# Nanobody design against a Yersinia UTRA domain

## The starting design

The target is a UTRA domain-containing protein from Yersinia alsatica, possibly just one domain of it.

Target sequence: MVRSDPYALISDLIEKNYGVKSKEVRQTITAVGVSPKIAKVLGVEPGSPALRIVRRYVDHNGETFVMTISIHPADRYACSIVLRPQS

Starting nanobody: EVQLVESGGGLVQPGGSLRLSCAASGSLSNIIVMAWYRQAPGKGRELVAGIFSGGKTNYADSVKGRFTISRDNAKNTLYLQMNSLRPEDTAVYYCAFVDLPLGLVDLEAYWGQGTLVTVSS

The predicted pose of the binder on its target:
């Protein structure tokens, strides 16, 4: 079963509960080493590999109304994308 | 553990004003929205006003022009200025913060215990 993108669910919850519809969600994913402060919070070794995911939720006026930054240790999260040919 | 504490409720005459405060303690990572809800006796809890982390606000039609939601520049404190109060504004007012904890994909909602506002002539 293909699951929905969990960050799309955040956009849906915002619309359903607060009446603000996202025009788009802009996502940037980078590979990082976990800083010592964040390593303590997440219970991982400092410098260990992780994905840093920044999402900006943009309304129909082009304004970002929510921004999230998450750090996912590489052994706890993977980002999977299905790409399909257009023909 | 995140705790939200409302204050500022009380008894007020119609046409009067009150300012509600909600202080958050504990660790929050990615605040999505901070909101005030209210629940009148015998009714369901309804959204009054919300403010997104980017500053965008949303108000119930019944309070537009009378209520103003705001937050402290040092995040984690939420306010509701209530002007031109009416008897139908009588309710327990709750603050709610919606957060995306670091390293998780699920939202967490935190609720205060509520503060009573009574508008009575």
């Amino acid at each position: 079963m293909v699951r929905s993108d969990p960050y799309a669910l955040i956009s849906d919850l915002i619309e359903k509960n607060y009446g603000v519809k996202s025009k788009e969600v802009r996502q940037t994913i980078t590979a990082v080493g976990v800083s010592p402060k964040i390593a303590k919070v997440l219970g991982v070794e400092p410098g260990s590999p992780a994905l840093r995911i920044v999402r900006r939720y943009v309304d129909h006026n082009g304004e970002t109304f929510v921004m999230t930054i998450s750090i996912h240790p590489a052994d706890r999260y993977a980002c999977s994308i299905v790409l399909r040919p257009q023909s | 553990e995140v705790q939200l504490v409302e204050s500022g409720g009380g008894l007020v005459q119609p046409g009067g004003s009150l300012r509600l405060s909600c202080a958050a303690s504990g660790s929050l990572s990615n605040i999505i929205v901070m909101a005030w809800y209210r629940q009148a006796p015998g009714k369901g809890r309804e959204l009054v006003a919300g403010i997104f982390s980017g500053g965008k606000t949303n108000y119930a039609d019944s309070v537009k022009g009378r209520f103003t939601i705001s937050r402290d520049n040092a995040k984690n404190t939420l306010y509701l200025q209530m002007n031109s109060l009416r008897p139908e504004d009588t309710a327990v007012y709750y603050c709610a913060f919606v957060d995306l904890p670091l390293g998780l994909v699920d939202l967490e909602a935190y609720w205060g215990q509520g503060t009573l506002v009574t508008v009575s002539s």

Numbering runs sequentially along each chain rather than by an antibody scheme. All structures and binding effects here are computational estimates that experiments would have to confirm.

The nanobody sits across the target's helices and strands. Its Val33, Ala35, Tyr37 and Leu47 surround target Tyr18. CDR1 and CDR2 meet the target strand from Phe65 to Ile69, with nanobody Lys56 forming a salt bridge to target Asp59. CDR3 spans target Pro6, Ile10, Ile38 and Ile71.

Each candidate changes the reference, meaning the best nanobody so far, and is compared with it. The starting design is the first reference.

## The strand around target Thr68

Asn30→Leu replaces a CDR1 residue that packs against target Thr68 and hydrogen-bonds to the backbone of target Ile69. The change is predicted to destabilize the complex greatly, and no reliable pose emerges. Leucine is similar in size but its side chain cannot hydrogen-bond, so the polar link to the strand probably matters.

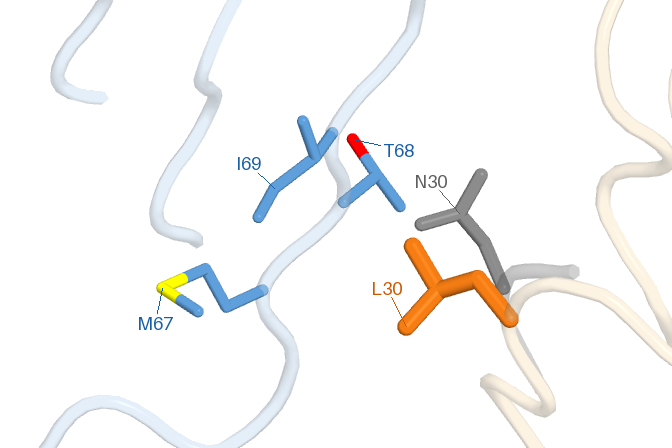
Asn30→Leu overlaid on the reference pose near target Met67, Thr68 and Ile69, with the old side chain gray, the new one orange and target residues blue. In every panel, a dashed line is a polar contact in that particular model; the description keeps to bonds found in a majority of the models.

Ser53→Pro + Leu100→Phe alters a CDR2 serine that grazes target Phe65, Val66 and Met67, and a CDR3 leucine resting on target Thr68. The pair is predicted to destabilize the complex. The pose is uncertain, so neither proline's rigidity nor phenylalanine's bulk can be singled out.

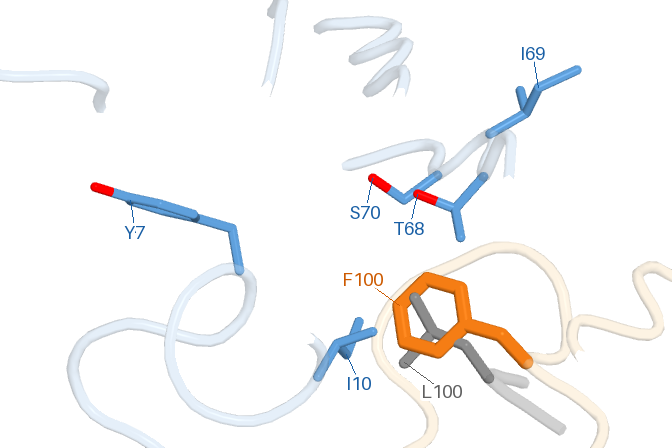
Leu100→Phe near target Ile10, Thr68 and Ile69.

In Ile32→Thr + Leu104→Pro, the CDR1 isoleucine lies against target Ile14 and Val66, while the CDR3 leucine only brushes target His72. Strong destabilization is predicted, with no dependable pose. Threonine may suit that hydrophobic patch poorly, or proline may distort CDR3.

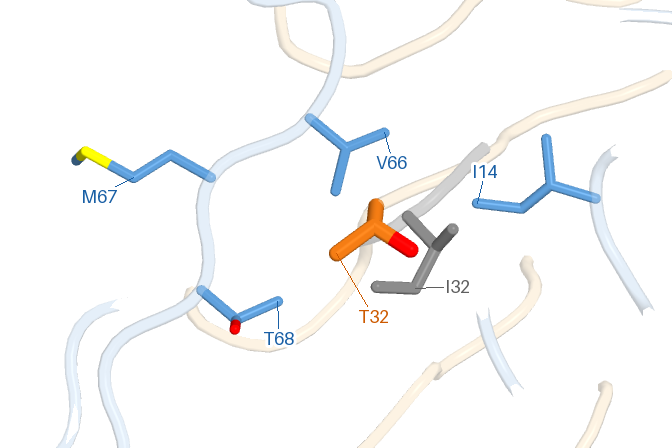
Ile32→Thr overlaid on the reference pose near target Ile14 and Val66.

Asn30→Ile + Val105→Phe combines the link to target Thr68 and Ile69 with a CDR3 contact on target Pro6. This candidate is predicted to destabilize the complex severely and cannot be placed with confidence. As with leucine, losing the Asn30 hydrogen bond could suffice, leaving phenylalanine's effect unknown.

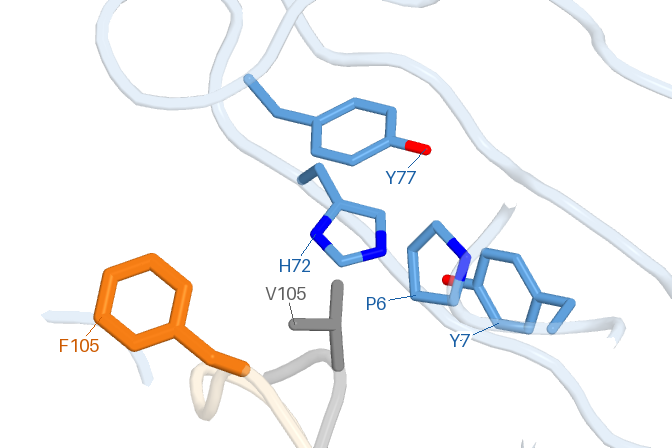
Val105→Phe overlaid on the reference pose near target Pro6, His72 and Tyr77.

## CDR3 from target Ile10 to His72

Leu107→Pro changes a CDR3 residue that packs against target Ile10. It is predicted to stabilize the complex greatly, and the candidate becomes the reference. Proline touches the same isoleucine, so the contacts do not explain the gain. Its ring may hold the loop in a shape suited to binding.

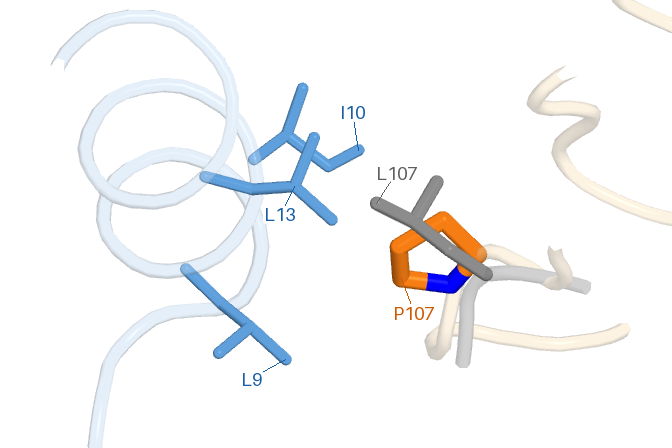
Leu107→Pro near target Leu9, Ile10 and Leu13.

Leu100→Thr + Gly103→Lys involves the leucine on target Thr68 and a glycine whose backbone hydrogen-bonds to target His72. The prediction is a much less stable complex. Threonine keeps the leucine's contact, while lysine reaches target Leu42 but loses the histidine bond. Nanobody Asn30 also trades its bond to target Ile69 for one to target Met67, suggesting that the disturbance spreads beyond CDR3.

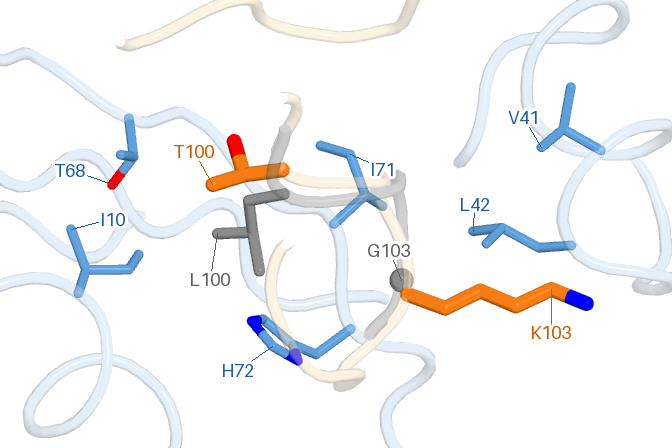
Leu100→Thr + Gly103→Lys near target Leu42, Thr68 and His72.

Gly103→Ser changes only the glycine bonded to target His72. It is predicted to destabilize the complex. Serine keeps that bond and adds packing on target Leu42, and nanobody Leu102 gains a backbone bond to target Ile71. These contacts do not account for the loss; the loop may need a backbone shape that glycine adopts most easily.

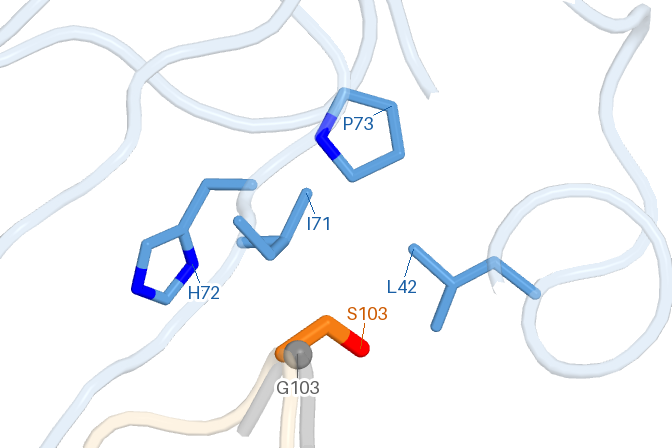
Gly103→Ser near target Leu42, Ile71 and His72.

Leu100→Arg + Leu102→Phe replaces the leucines lying on target Thr68 and among target Ile38, Leu42, Ser70 and Ile71, respectively. A large destabilization is predicted, and the pose is unresolved. Either a charge at the interface or an aromatic ring in leucine's space could be responsible.

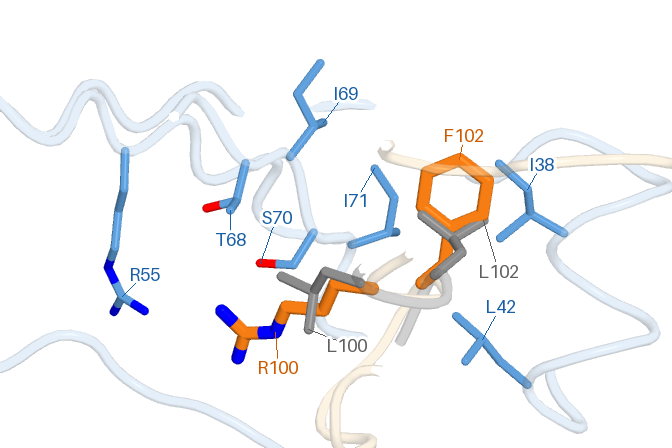
Leu100→Arg + Leu102→Phe near target Ile38, Leu42, Thr68 and Ile71.

## CDR2 beside target Phe65

Gly54→Leu + Asp106→Asn changes a CDR2 glycine that forms a backbone-to-backbone hydrogen bond with target Phe65, and a CDR3 aspartate that skims target Leu9. Together they are predicted to stabilize the complex, and both carry forward. Leucine keeps the bond and adds packing on target Thr64, Phe65 and Val66, while asparagine remains peripheral. The extra packing is a plausible cause, but removing a negative charge may also help.

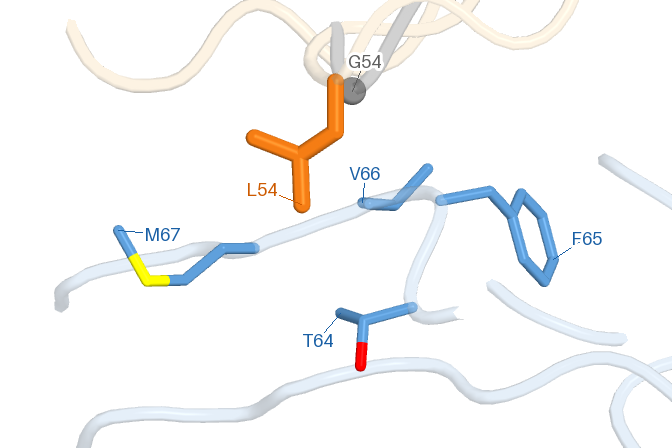
Gly54→Leu near target Thr64, Phe65 and Val66.

Ser53→Asn + Asn58→Ile takes the serine grazing target Phe65 through Met67 and an asparagine bonded to the backbone of target Tyr18. A more stable complex is predicted, making this the new reference. Asn53 packs on target Val66 and hydrogen-bonds to the backbone of target Met67, which nanobody Leu54 now touches too. Ile58 gives up the hydrogen bond and packs against target Tyr18. Both exchanges seem well matched to their surroundings, and their contributions cannot be separated.

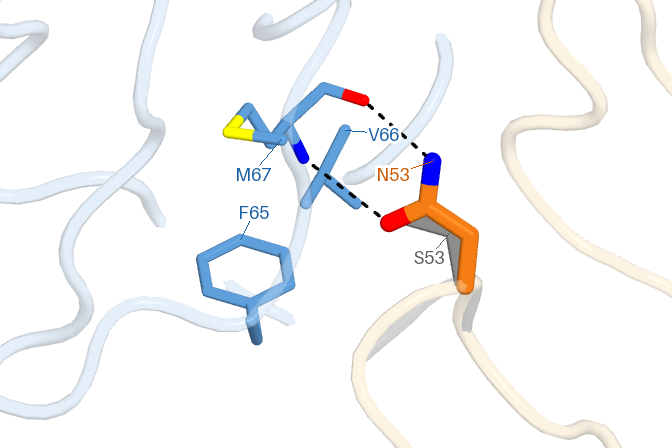
Ser53→Asn near target Phe65, Val66 and Met67.

## The surface around target Ile14 and Tyr18

Ile32→Lys + Leu104→Asn changes the isoleucine now touching target Ile10, Ile14 and Val66, and the leucine at the edge of target His72. The pair is predicted to destabilize the complex sharply. Lysine exchanges target Ile14 for Thr68, and asparagine makes only glancing contact. Hydrogen bonds from nanobody Tyr37 to target Tyr18 and from nanobody Leu54 to target Phe65 disappear. A charge on this hydrophobic patch is a likely, though unisolated, cause.

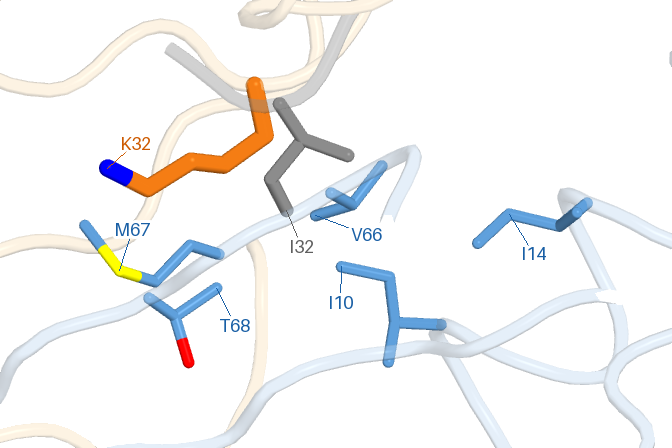
Ile32→Lys near target Ile10, Ile14, Val66 and Thr68.

With Val33→Met + Gly103→Val, the original residues pack on target Tyr18 and bond to target His72, respectively. The complex is predicted to be far less stable. Methionine adds target Ile14, but valine reaches target Leu42 without keeping the histidine bond, and nanobody Asn30 loses its hold on target Thr68 and Ile69. This resembles the Lys103 candidate and fits a preference for glycine.

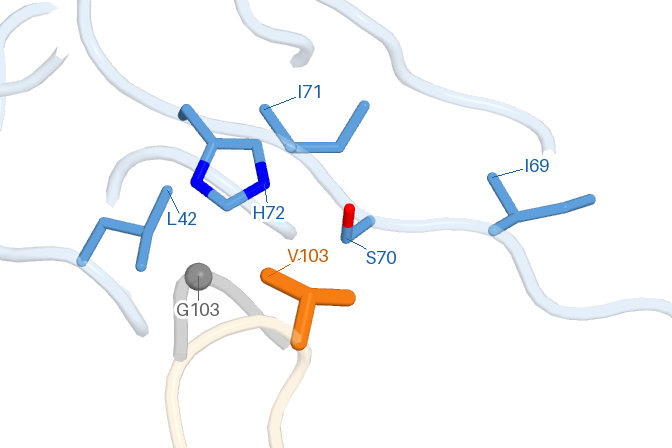
Gly103→Val near target Leu42, Ile71 and His72.

Phe52→Tyr adds a hydroxyl to the CDR2 ring set among target Ile14, Tyr18, Val20, Phe65 and Val66. It is predicted to destabilize the complex greatly. The pose shifts, with tyrosine bonding to the backbone of target Leu13, and nanobody Val33, Ala35 and Tyr37 lose their interactions with target Tyr18. The hydrophobic site apparently cannot accommodate the hydroxyl in the original orientation.

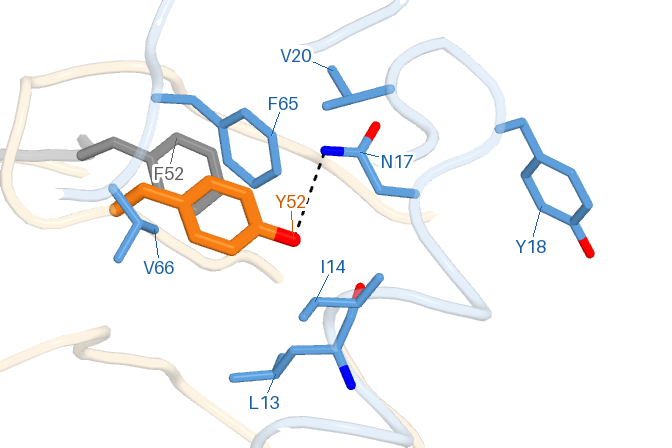
Phe52→Tyr near target Leu13, Ile14, Tyr18 and Phe65.

Val33→Met + Leu54→Phe enlarges the residues against target Tyr18 and along target Thr64 through Met67. Severe destabilization is predicted, without a trustworthy pose. Crowding at either site is possible.

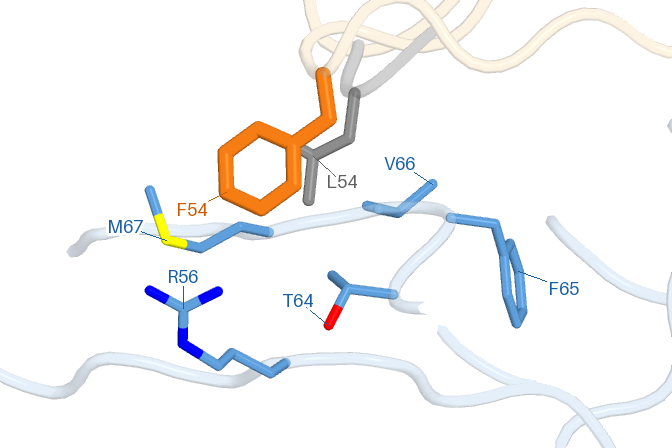
Leu54→Phe near target Thr64, Phe65, Val66 and Met67.

Phe52→Arg + Leu102→Trp replaces the ring between target Ile14 and Phe65 and the leucine between target Ile38 and Ile71. These changes are predicted to destabilize the complex heavily, leaving its arrangement uncertain. Arginine probably suits the nonpolar site poorly, as tyrosine's hydroxyl seems to, and tryptophan may be too large.

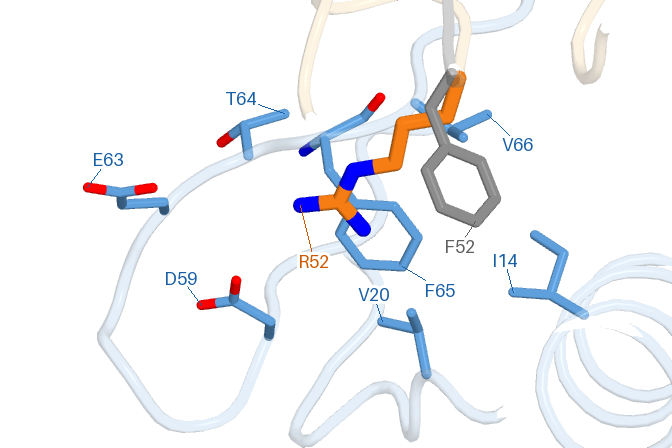
Phe52→Arg overlaid on the reference pose near target Ile14, Val20 and Phe65.

## Contacts around target Pro6, Ile10 and Thr68

Asn30→Asp + Leu100→Met changes the asparagine on target Thr68 and Ile69 and the leucine now bridging target Ile10 and Thr68. The candidate is predicted to destabilize the complex. Aspartate only skims the strand, methionine keeps just target Ile10, and nanobody packing on target Ile14 and Tyr18 thins. Aspartate lacks asparagine's hydrogen-bond donor, which may explain the lost link to the strand.

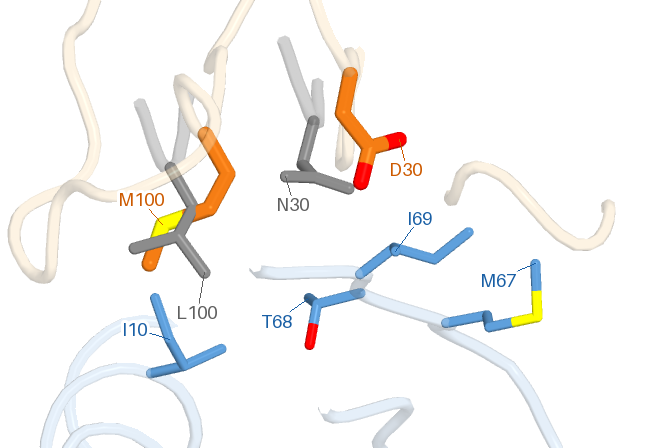
Asn30→Asp + Leu100→Met near target Ile10, Thr68 and Ile69.

Val105→Thr puts a hydroxyl on the residue now touching target Pro6 and Tyr77. Predicted stability is essentially unchanged, and the reference keeps valine. Threonine retains only the proline contact, suggesting that the tyrosine contact contributes little and that this site tolerates some polarity.

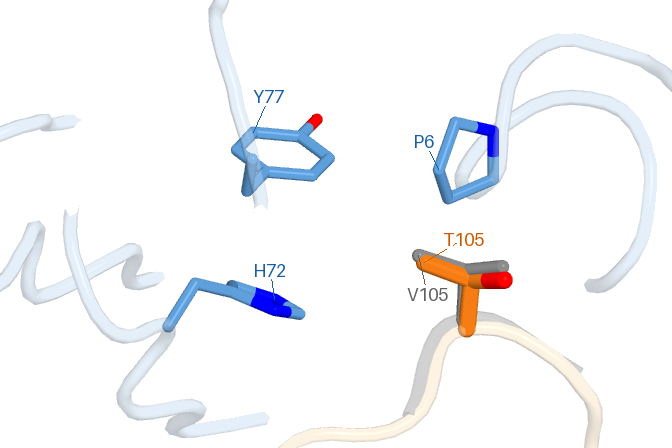
Val105→Thr near target Pro6 and Tyr77.

Val33→Leu + Leu100→Ser lengthens the side chain on target Tyr18 and shortens the one on target Ile10 and Thr68. The result is a large predicted destabilization. The nanobody shifts: Leu33 moves onto target Ile10 and Leu13, Ser100 only brushes target Ile69, and Asn30 loses its strand contacts. Crowding at one site or lost packing at the other could drive the movement.

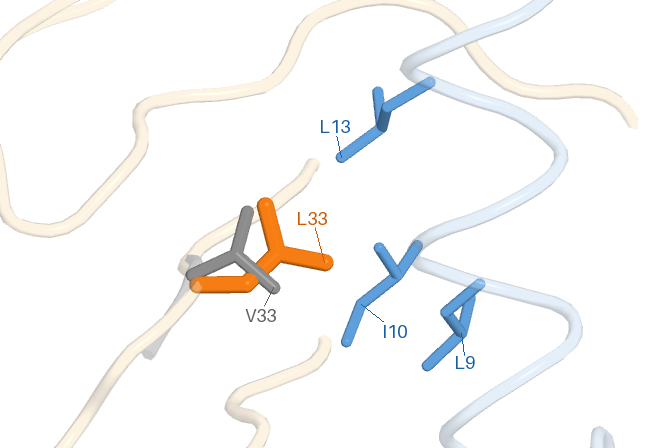
Val33→Leu near target Leu9, Ile10 and Leu13, with the reference overlaid on the new pose.

Leu54→Trp + Leu100→Thr replaces the leucines along target Thr64 through Met67 and on target Ile10 and Thr68. This pair is predicted to destabilize the complex strongly and yields no convincing pose. Tryptophan may be too bulky, although threonine also appears in an earlier unfavorable pair.

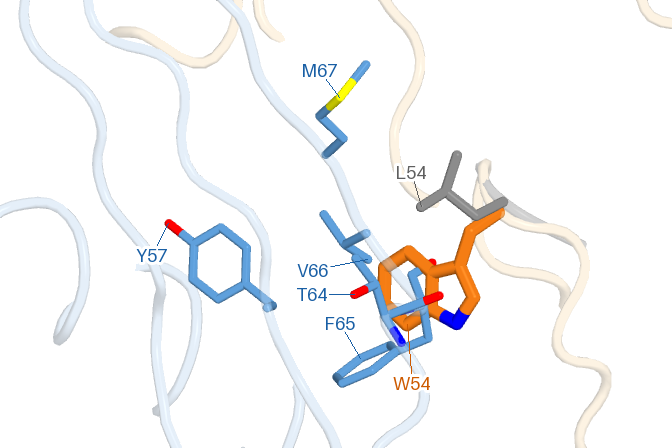
Leu54→Trp overlaid on the reference pose near target Thr64, Phe65 and Met67.

## The resulting interface

The best design carries Ser53→Asn + Gly54→Leu + Asn58→Ile + Asp106→Asn + Leu107→Pro. It is predicted to form a far more stable complex than the starting nanobody, with a confidently modelled interface.

Final nanobody: EVQLVESGGGLVQPGGSLRLSCAASGSLSNIIVMAWYRQAPGKGRELVAGIFNLGKTIYADSVKGRFTISRDNAKNTLYLQMNSLRPEDTAVYYCAFVDLPLGLVNPEAYWGQGTLVTVSS

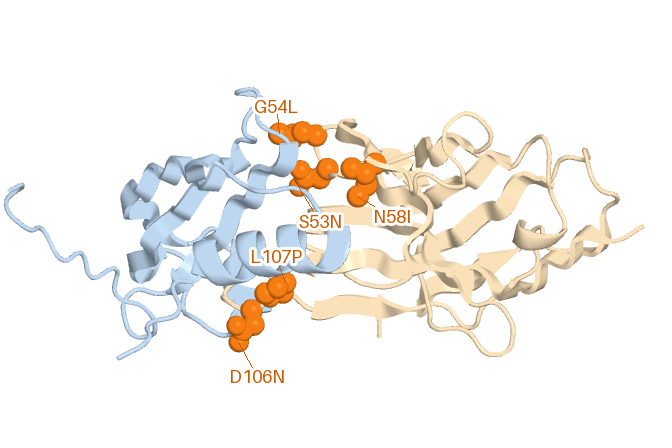
The whole final complex, with the target pale blue, the nanobody pale orange and side chains that differ from the start as orange spheres.

## What this target wants

The predictions favor hydrophobic cover over target Ile10, Ile14, Tyr18 and Val66, combined with hydrogen bonds to the strand backbone. On the nanobody, that means Phe52 and Ile32 in the hydrophobic center, compact Val33 and Ala35 with Tyr37, Leu47 and Ile58 around target Tyr18, and Asn30, Asn53 and Leu54 along the strand. The Lys56 salt bridge persists but is untested.

In CDR3, the predictions favor leucines at 100 and 102, glycine at 103 and proline at 107, while 105 accepts valine or threonine. They argue against losing the amide at 30, adding a hydroxyl at 52 or placing a side chain at 103. Polar residues at 32, longer ones at 33, aromatic rings at 54 or 102 and replacements at 100 also look risky, though that evidence comes only from paired changes.